The target is an XRE-family helix-turn-helix DNA-binding transcriptional regulator from an unclassified Butyrivibrio.

Target sequence: MKIDYVEVGKRIREFREKLDLTQEDLAFAIGTSAAYVSEMERAVKKPSLEKLYEMGEVLGVTVNDFIYPAAINDSIIAGLKSGLLKRISRYTLDEQSILLDNLDSIVNIVSTK

Starting antibody Fv (H: marks heavy-chain residues, L: light-chain residues and no prefix the target's, each chain numbered sequentially): VH: EVQLVESGGGLVQPGGSLRLSCAASGFSSLSKYYHWVRQAPGKGLEWVASINTEGDTTSYADSVKGRFTISADTSKNTAYLQMNSLRAEDTAVYYCARNLQLYLLYWGQGTLVTVSS VL: DIQMTQSPSSLSASVGDRVTITCRASQSINKLYAWYQQKPGKAPKLLIYSAGKLASGVPSRFSGSRSGTDFTLTISSLQPEDFATYYCQQHRNGRFTFGQGTKVEIK

This is the structural model for those sequences.
Amino acid sequence: MKIDYVEVGKRIREFREKLDLTQEDLAFAIGTSAAYVSEMERAVKKPSLEKLYEMGEVLGVTVNDFIYPAAINDSIIAGLKSGLLKRISRYTLDEQSILLDNLDSIVNIVSTK
Amino acid sequence: EVQLVESGGGLVQPGGSLRLSCAASGFSSLSKYYHWVRQAPGKGLEWVASINTEGDTTSYADSVKGRFTISADTSKNTAYLQMNSLRAEDTAVYYCARNLQLYLLYWGQGTLVTVSS
Amino acid sequence: DIQMTQSPSSLSASVGDRVTITCRASQSINKLYAWYQQKPGKAPKLLIYSAGKLASGVPSRFSGSRSGTDFTLTISSLQPEDFATYYCQQHRNGRFTFGQGTKVEIK
Repeated sequence: MKIDYVEVGKRIREFREKLDLTQEDLAFAIGTSAAYVSEMERAVKKPSLEKLYEMGEVLGVTVNDFIYPAAINDSIIAGLKSGLLKRISRYTLDEQSILLDNLDSIVNIVSTK
Repeated sequence: EVQLVESGGGLVQPGGSLRLSCAASGFSSLSKYYHWVRQAPGKGLEWVASINTEGDTTSYADSVKGRFTISADTSKNTAYLQMNSLRAEDTAVYYCARNLQLYLLYWGQGTLVTVSS
Repeated sequence: DIQMTQSPSSLSASVGDRVTITCRASQSINKLYAWYQQKPGKAPKLLIYSAGKLASGVPSRFSGSRSGTDFTLTISSLQPEDFATYYCQQHRNGRFTFGQGTKVEIK
């Protein structure tokens, strides 16, 4: 799977606009020019891993949020919902409470199919 | 450990000039700008000027534009504020600061500039 | 330019009180904000940043929140070391703007 830098650029813009940051604000926060941010958002240039990390820190997201398609994330969530409800329904209420307290373990069980 | 040390404050007459220095040490590449923030006696904080560590991107508050010039020397890890045509209202403690992201995380001790006849 | 209006400008409170300080922006601004604490004769210290994160070493009695253009700093149970002046701050296009400050004094 190749990184879709057009999609990365769209997500940079979307996350930036959700916080009402201008391109100049984001550029300031990561120590670059507004032109650089514009070029990344329009996929004229490819951001480095370090710049994606820095943008993620500013925007409150992770590098993964920039590079993975939303459909992949939605597919994982749908799988968790379907598998979680089915597996939880087989347990007692006390067991269900324990499993919900350990969501990371449940995510791993559902995700490893 | 990160450190910011201001120097160059003092007494000057109206219309005079002073040059402030801010020596930085221990900063990572994530801290990308120098800032000057001043505080008049008994008053609040007022941002004055900013420059990136490379020295090529500056911004100024309207109250000082045309009179003050910020600069940086990358080889010395030092920023400067050249203050010309000083006025009584420029009397303040001048802090040097460094940002992380959009926030002024690191501050020096401040240097006092007094503009009085 | 964008104005940041803090209220109140000063307040008197007792140890243990819940204290709330509000900062209002004159225009729509970015949703990231900061709060600084300053004690007499000292440089300001970053207290709250981003969407309400505590700076390193800041006690959990401090919290920040946002509603529209209003940014609120709350101290849930005031301690003797919290008597200080507090400033809000925003950034827009290379420019920093501070609120005028709120002095928190012992009642």

All structures and binding outcomes here are computer predictions, not measurements.

## Variant 1: H:N99 and L:S28

H:N99 in CDR-H3 packs against the target's F28, while L:S28 in CDR-L1 only grazes D20. If you make H:N99→K and L:S28→A, predicted binding drops sharply, and the starting sequence remains the working design. The variant has no reliable pose. A long, charged lysine may fit poorly beside the F28 ring, though either mutation could be responsible.

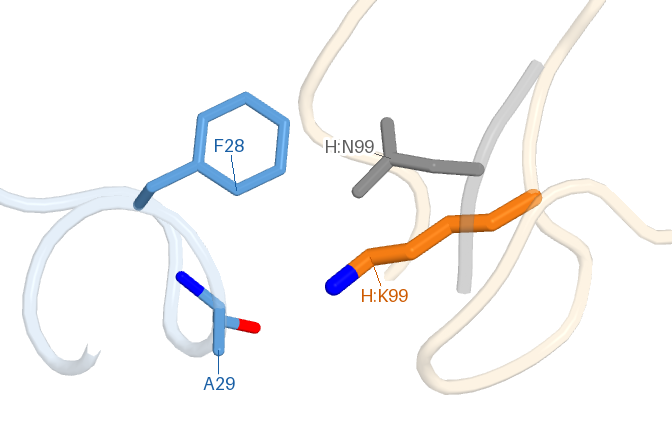
H:N99→K laid onto the earlier pose near F28 and A29, with the old side chain gray, the new one orange and target residues blue. In every panel, a dashed line is a polar contact in that particular model; some don't hold up in repeat predictions, and the text doesn't count them.

## Variant 2: H:N99 and H:Q101

H:N99→D puts a negative charge beside F28, and H:Q101→M replaces a CDR-H3 glutamine that rests on V58. The variant's predicted grip is far looser than before, so both are dropped. Again no dependable pose emerges. H:N99 may tolerate neither charge, but neither replacement is tested alone.

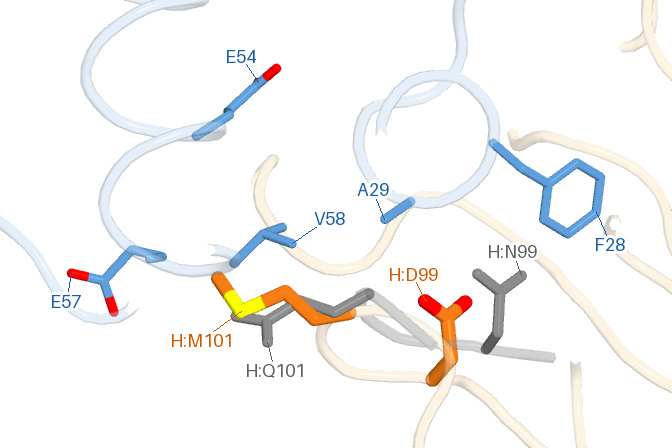
H:N99→D and H:Q101→M, with F28, A29, E54, E57 and V58.

## Variant 3: H:K32 and L:R92

H:K32 in CDR-H1 lies against I30 and G31, near the like-charged K51. L:R92 in CDR-L3 touches T22, hydrogen-bonds to the D20 backbone and forms a salt bridge with D25. Introduced into the working design, H:K32→L and L:R92→K produce a loss in predicted binding and are discarded. The pose is uncertain, but lysine may be unable to reproduce arginine's spread of hydrogen bonds, outweighing any relief of repulsion near K51.

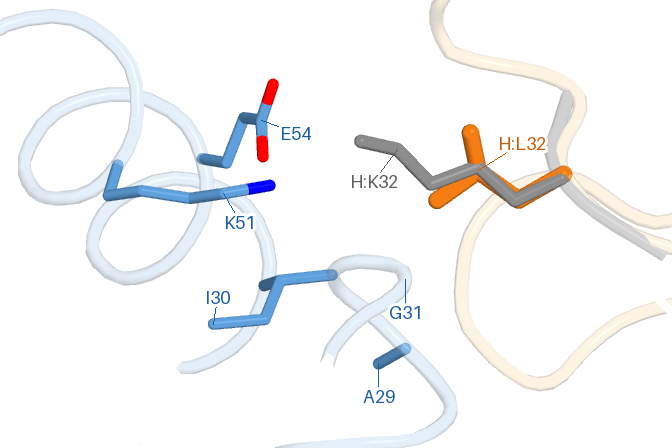
H:K32→L, with I30, G31, K51 and E54.

## Variant 4: H:Y33

H:Y33 in CDR-H1 packs against F28. Carrying H:Y33→W, the binder is predicted to bind like the working design, which stays unchanged. Tryptophan keeps the packing and adds a hydrogen bond to the F28 backbone, while L:N30 now touches D20. Either aromatic seems adequate here, and the extra contacts bring no evident benefit.

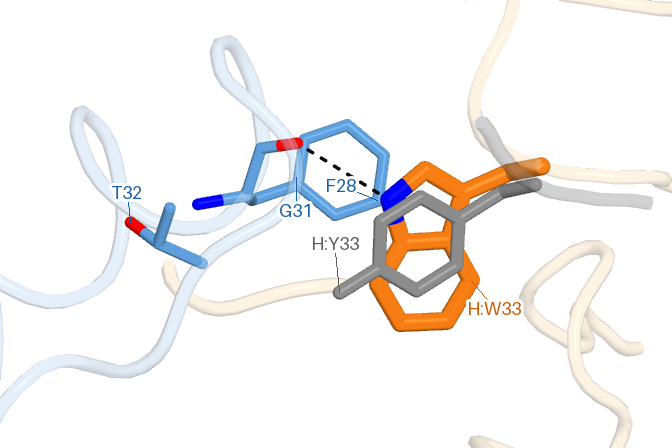
H:Y33→W, with F28, G31 and T32.

## Variant 5: H:Y33 and L:L32

H:Y33→I removes the aromatic ring beside F28, and L:L32→F enlarges a CDR-L1 leucine that sits on L19 and L21. If you make both, computed binding falls steeply, and neither is kept. The complex cannot be placed with confidence. Isoleucine may cover F28 poorly, or phenylalanine may crowd the target's leucines.

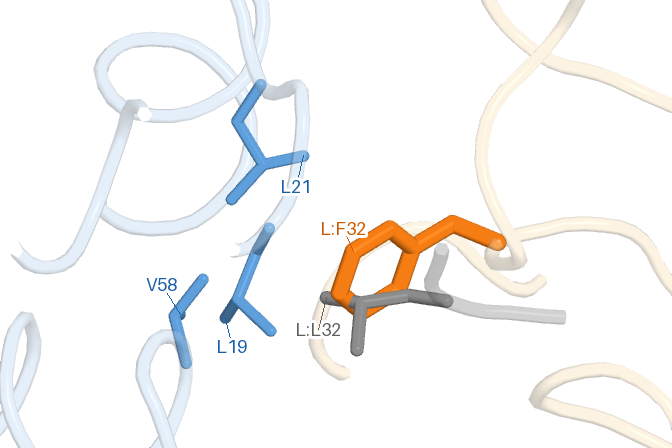
L:L32→F, with L19, L21 and V58.

## Variant 6: L:G94

L:G94 in CDR-L3 has no lasting contact with the target. The L:G94→R variant's modelled grip is tighter than before, and it becomes the working design. Arginine packs against E24 and F28 and forms a salt bridge with E24, while H:N99 loses touch with F28 and L:N93 with E24. The gain probably comes from a side chain that offers both a greasy stem to the ring and a positive tip to the acid.

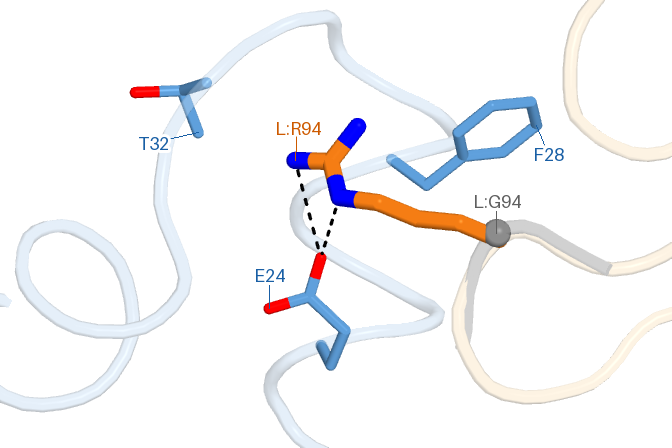
L:G94→R, with the old binder laid onto the new pose beside E24, F28 and T32.

## Variant 7: H:Y33 and L:L32

H:Y33→K replaces the ring on F28 with a flexible, charged chain, and L:L32→I reshapes the leucine on L19 and L21. Introduced into the working design, they produce a large loss in predicted binding and are set aside. No trustworthy pose results. As in variant 5, the lost aromatic is a plausible cause, but L:L32 changes both times too.

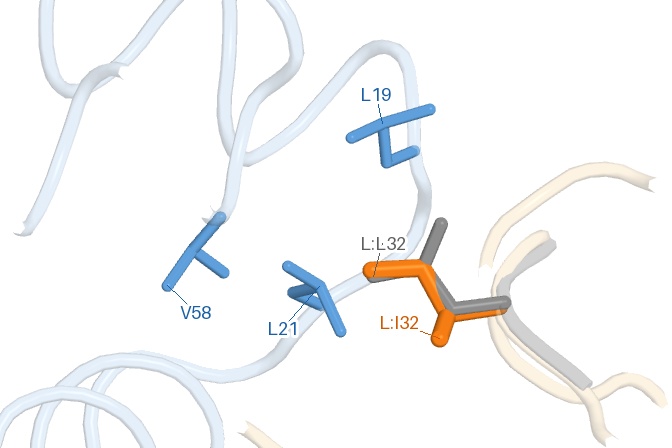
L:L32→I laid onto the earlier pose, with L19, L21 and V58.

## Variant 8: H:Q101 and L:A51

H:Q101 touches V58, and L:A51 in CDR-L2 makes no regular contact. Carrying H:Q101→Y and L:A51→L, the binder is expected to bind better than the working design, and both are carried forward. Tyrosine spreads across A29, E54, E57 and V58, and leucine reaches L19. Both plausibly bury more helical surface, though their shares cannot be separated.

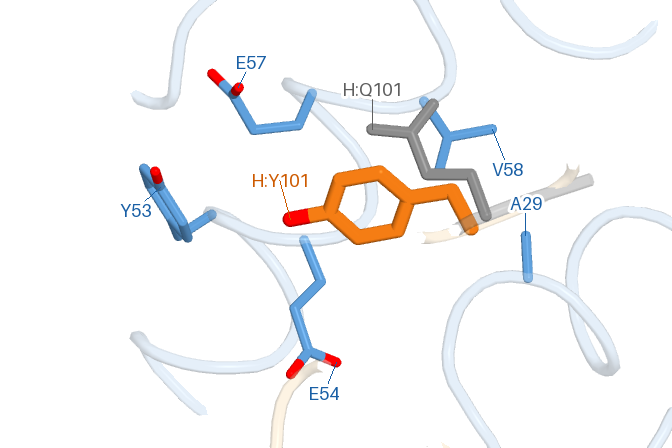
H:Q101→Y, with A29, Y53, E54, E57 and V58.

## Variant 9: L:N30

L:N30 in CDR-L1 rests against L21. If you make L:N30→K, predicted binding goes down, so asparagine stays. Lysine still touches L21 but forms no salt bridge with nearby D20 or D25, and H:Y101 loses its contact with E54. A long, positive side chain may sit badly beside L:K31 and L:R92, although the contacts do not establish this.

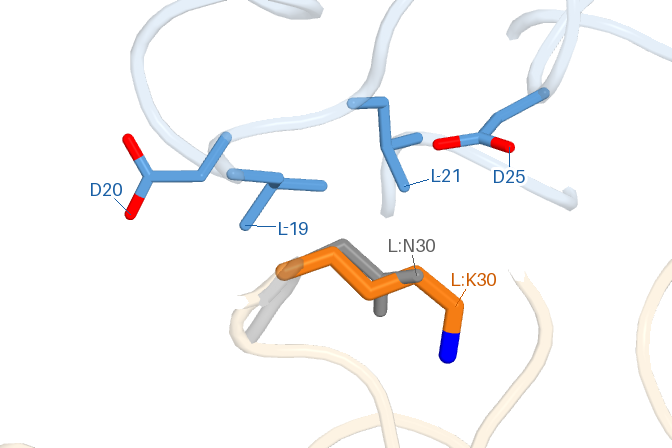
L:N30→K, with L19, D20, L21 and D25.

## Variant 10: L:N30 and L:H91

L:N30→S shortens the residue on L21, and L:H91→V replaces a CDR-L3 histidine that packs against F28. The variant's predicted grip is tighter than before, and both mutations join the working design. Each new residue keeps its predecessor's partner, so the contacts leave the gain unexplained. Valine may give F28 a more suitable nonpolar neighbour, or compact serine may fit more easily.

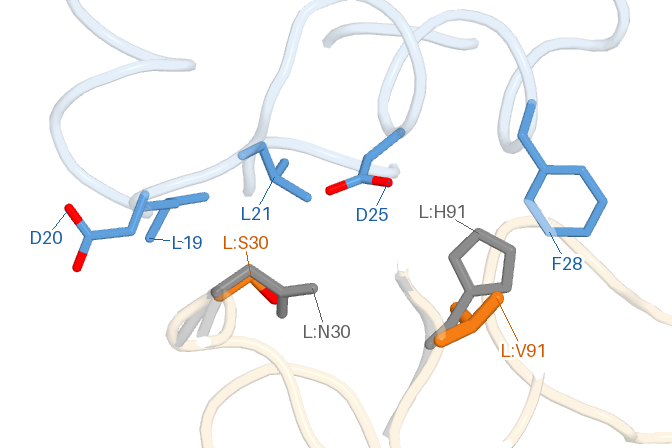
L:N30→S and L:H91→V, with L19, D20, L21, D25 and F28.

## Variant 11: H:L104 and L:N93

H:L104 in CDR-H3 makes no persistent target contact, while L:N93 in CDR-L3 hydrogen-bonds to D25 through its backbone. Introduced into the working design, H:L104→F and L:N93→S produce a loss in computed binding and are not retained. Serine preserves the backbone bond and phenylalanine stays off the target, but L:R94 loses a hydrogen bond it had formed with the T32 backbone. The cause may be an indirect shift of the loops.

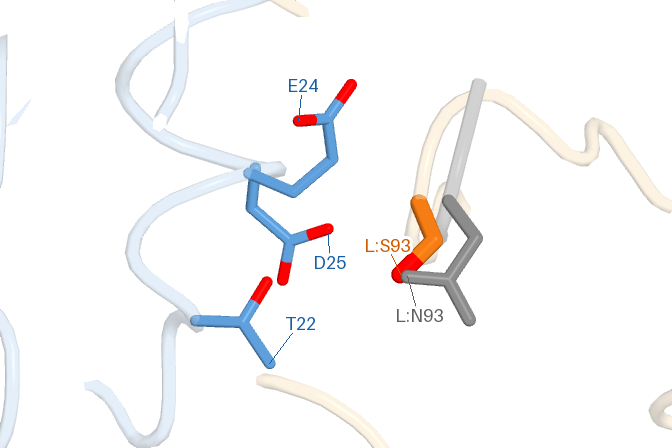
L:N93→S, with T22, E24 and D25.

## Variant 12: H:L102 and L:F96

H:L102 in CDR-H3 covers F28 and A29, and L:F96 in CDR-L3 also meets F28. Carrying H:L102→V and L:F96→H, the binder is predicted to bind far worse than the working design, so both are rejected. The new residues keep the same partners. H:Y33 gains contact with G31 and L:R92 packs against D25, but L:L32 loses L19. A shorter aliphatic residue or a more polar ring may enclose F28 less well.

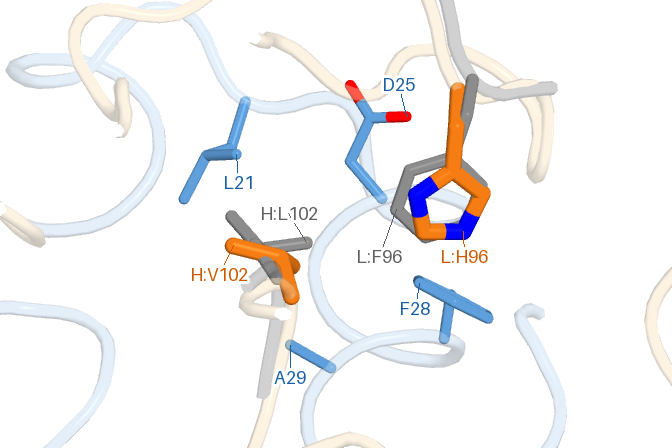
H:L102→V and L:F96→H, with L21, D25, F28 and A29.

## Variant 13: L:I29

L:I29 in CDR-L1 just brushes D20. If you make L:I29→T, predicted binding stays put, and so does the working design. Threonine is equally peripheral and similarly branched, which probably explains the tolerance.

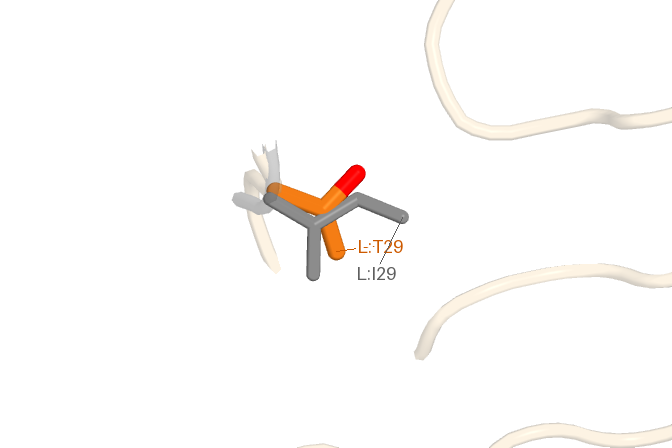
L:I29→T, with no target residue near enough to draw.

## Variant 14: L:F96

L:F96→I removes one of the rings touching F28. The variant's modelled grip is no tighter or looser than before, and the mutation is not adopted. Isoleucine makes no consistent target contact, so this ring appears dispensable. The loss in variant 12 therefore more likely reflects H:L102→V, histidine's polarity, or both.

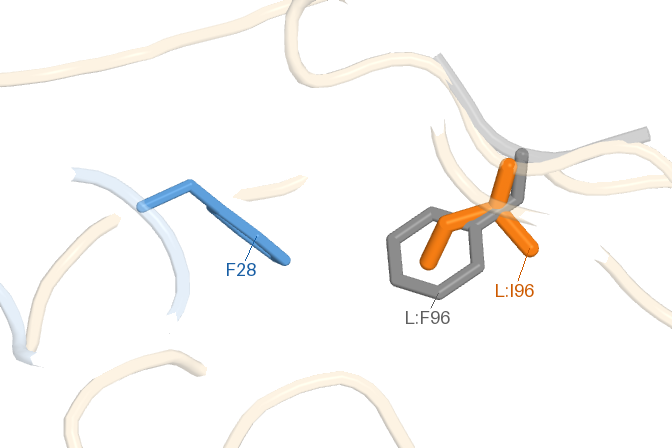
L:F96→I, with F28.

## Variant 15: L:N93 and L:F96

L:N93→S alters the residue whose backbone binds D25, and L:F96→I again replaces the ring beside F28. Introduced into the working design, they produce no net change in predicted binding and are left out. The backbone bond survives and isoleucine loses touch with F28. H:Y33 picks up G31, and L:R92 packs against T22 and D25, suggesting minor settling without benefit.

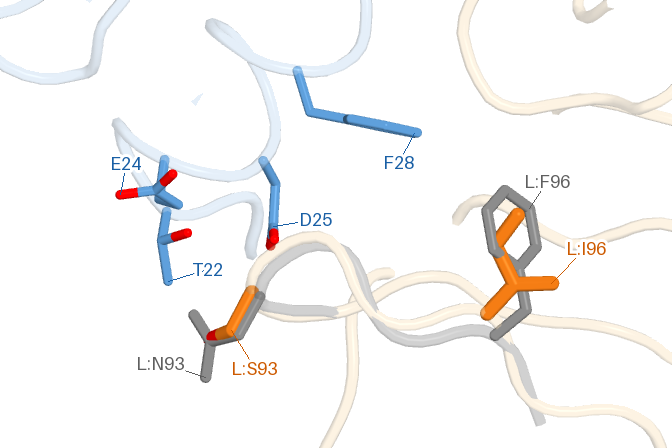
L:N93→S and L:F96→I, with T22, E24, D25 and F28.

## Variant 16: L:N93

L:N93→S now comes alone, at the backbone contact with D25. Carrying it, the binder is expected to bind like the working design, which keeps asparagine. The hydrogen bond persists, presumably because it does not need the side chain. This points to H:L104→F, alone or in combination, as the liability in variant 11.

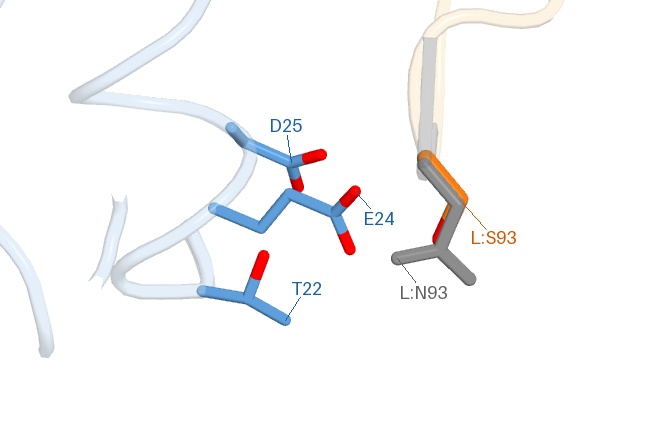
L:N93→S alone, with T22, E24 and D25.

## Variant 17: L:I29 and L:N93

L:I29 skims D20, and the L:N93 backbone holds D25. If you make L:I29→T and L:N93→S together, predicted binding holds level, and neither is taken up. Both contacts remain, and L:R92 gains T22. L:V91 loses F28 and L:R94 loses its bond to T32, so these two contacts seem not to be essential.

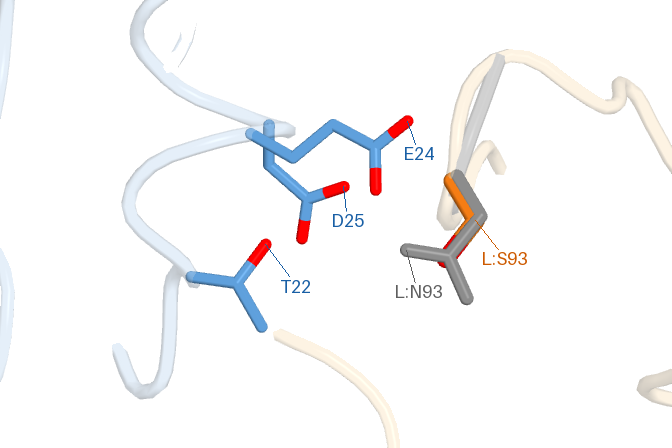
L:N93→S in the double variant, with T22, E24 and D25.

## The resulting design

The best design is variant 10, which carries H:Q101→Y, L:N30→S, L:A51→L, L:H91→V and L:G94→R. It has a confidently modelled interface and is predicted to bind far better than the starting antibody.

Final sequence: VH: EVQLVESGGGLVQPGGSLRLSCAASGFSSLSKYYHWVRQAPGKGLEWVASINTEGDTTSYADSVKGRFTISADTSKNTAYLQMNSLRAEDTAVYYCARNLYLYLLYWGQGTLVTVSS VL: DIQMTQSPSSLSASVGDRVTITCRASQSISKLYAWYQQKPGKAPKLLIYSLGKLASGVPSRFSGSRSGTDFTLTISSLQPEDFATYYCQQVRNRRFTFGQGTKVEIK

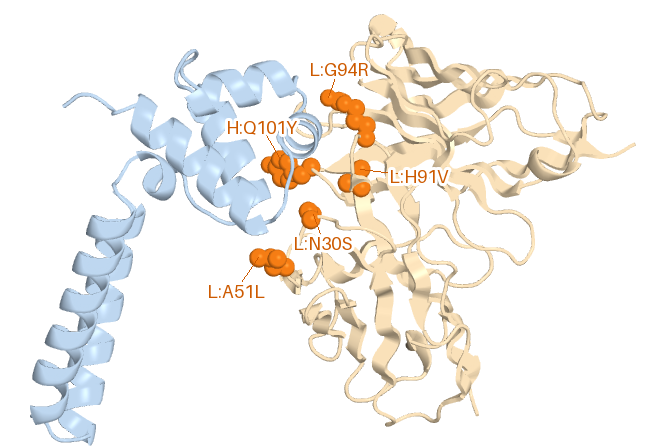
The final complex, with the target pale blue, the binder pale orange and the side chains changed from the start as orange spheres.

## What the target wants

The predictions favor a largely nonpolar cradle around F28, built from an aromatic at H:33, leucine at H:102, valine at L:91 and phenylalanine or isoleucine at L:96, with H:H35 alongside. They also favor covering the neighbouring helical surfaces, with tyrosine at H:101 across A29, E54, E57 and V58, and leucines at L:32 and L:51 against L19. A small polar residue at L:30 appears to suit L21.

Around this core, the modelled interface pairs positive side chains with specific acids: L:R94 with E24, L:R92 with D25, L:K31 with D20 and H:K32 with E54. Of these, only L:R94 is tested in isolation. L:I29 and L:N93 tolerate modest changes, with no predicted gain.

The predictions argue against lysine at L:30, so positive charge does not help everywhere. More tentatively, because these mutations come in pairs, they disfavor charge at H:99, a nonaromatic residue at H:33, replacing L:L32, H:K32 or L:R92, a shorter side chain at H:102, histidine at L:96 and extra bulk at H:104.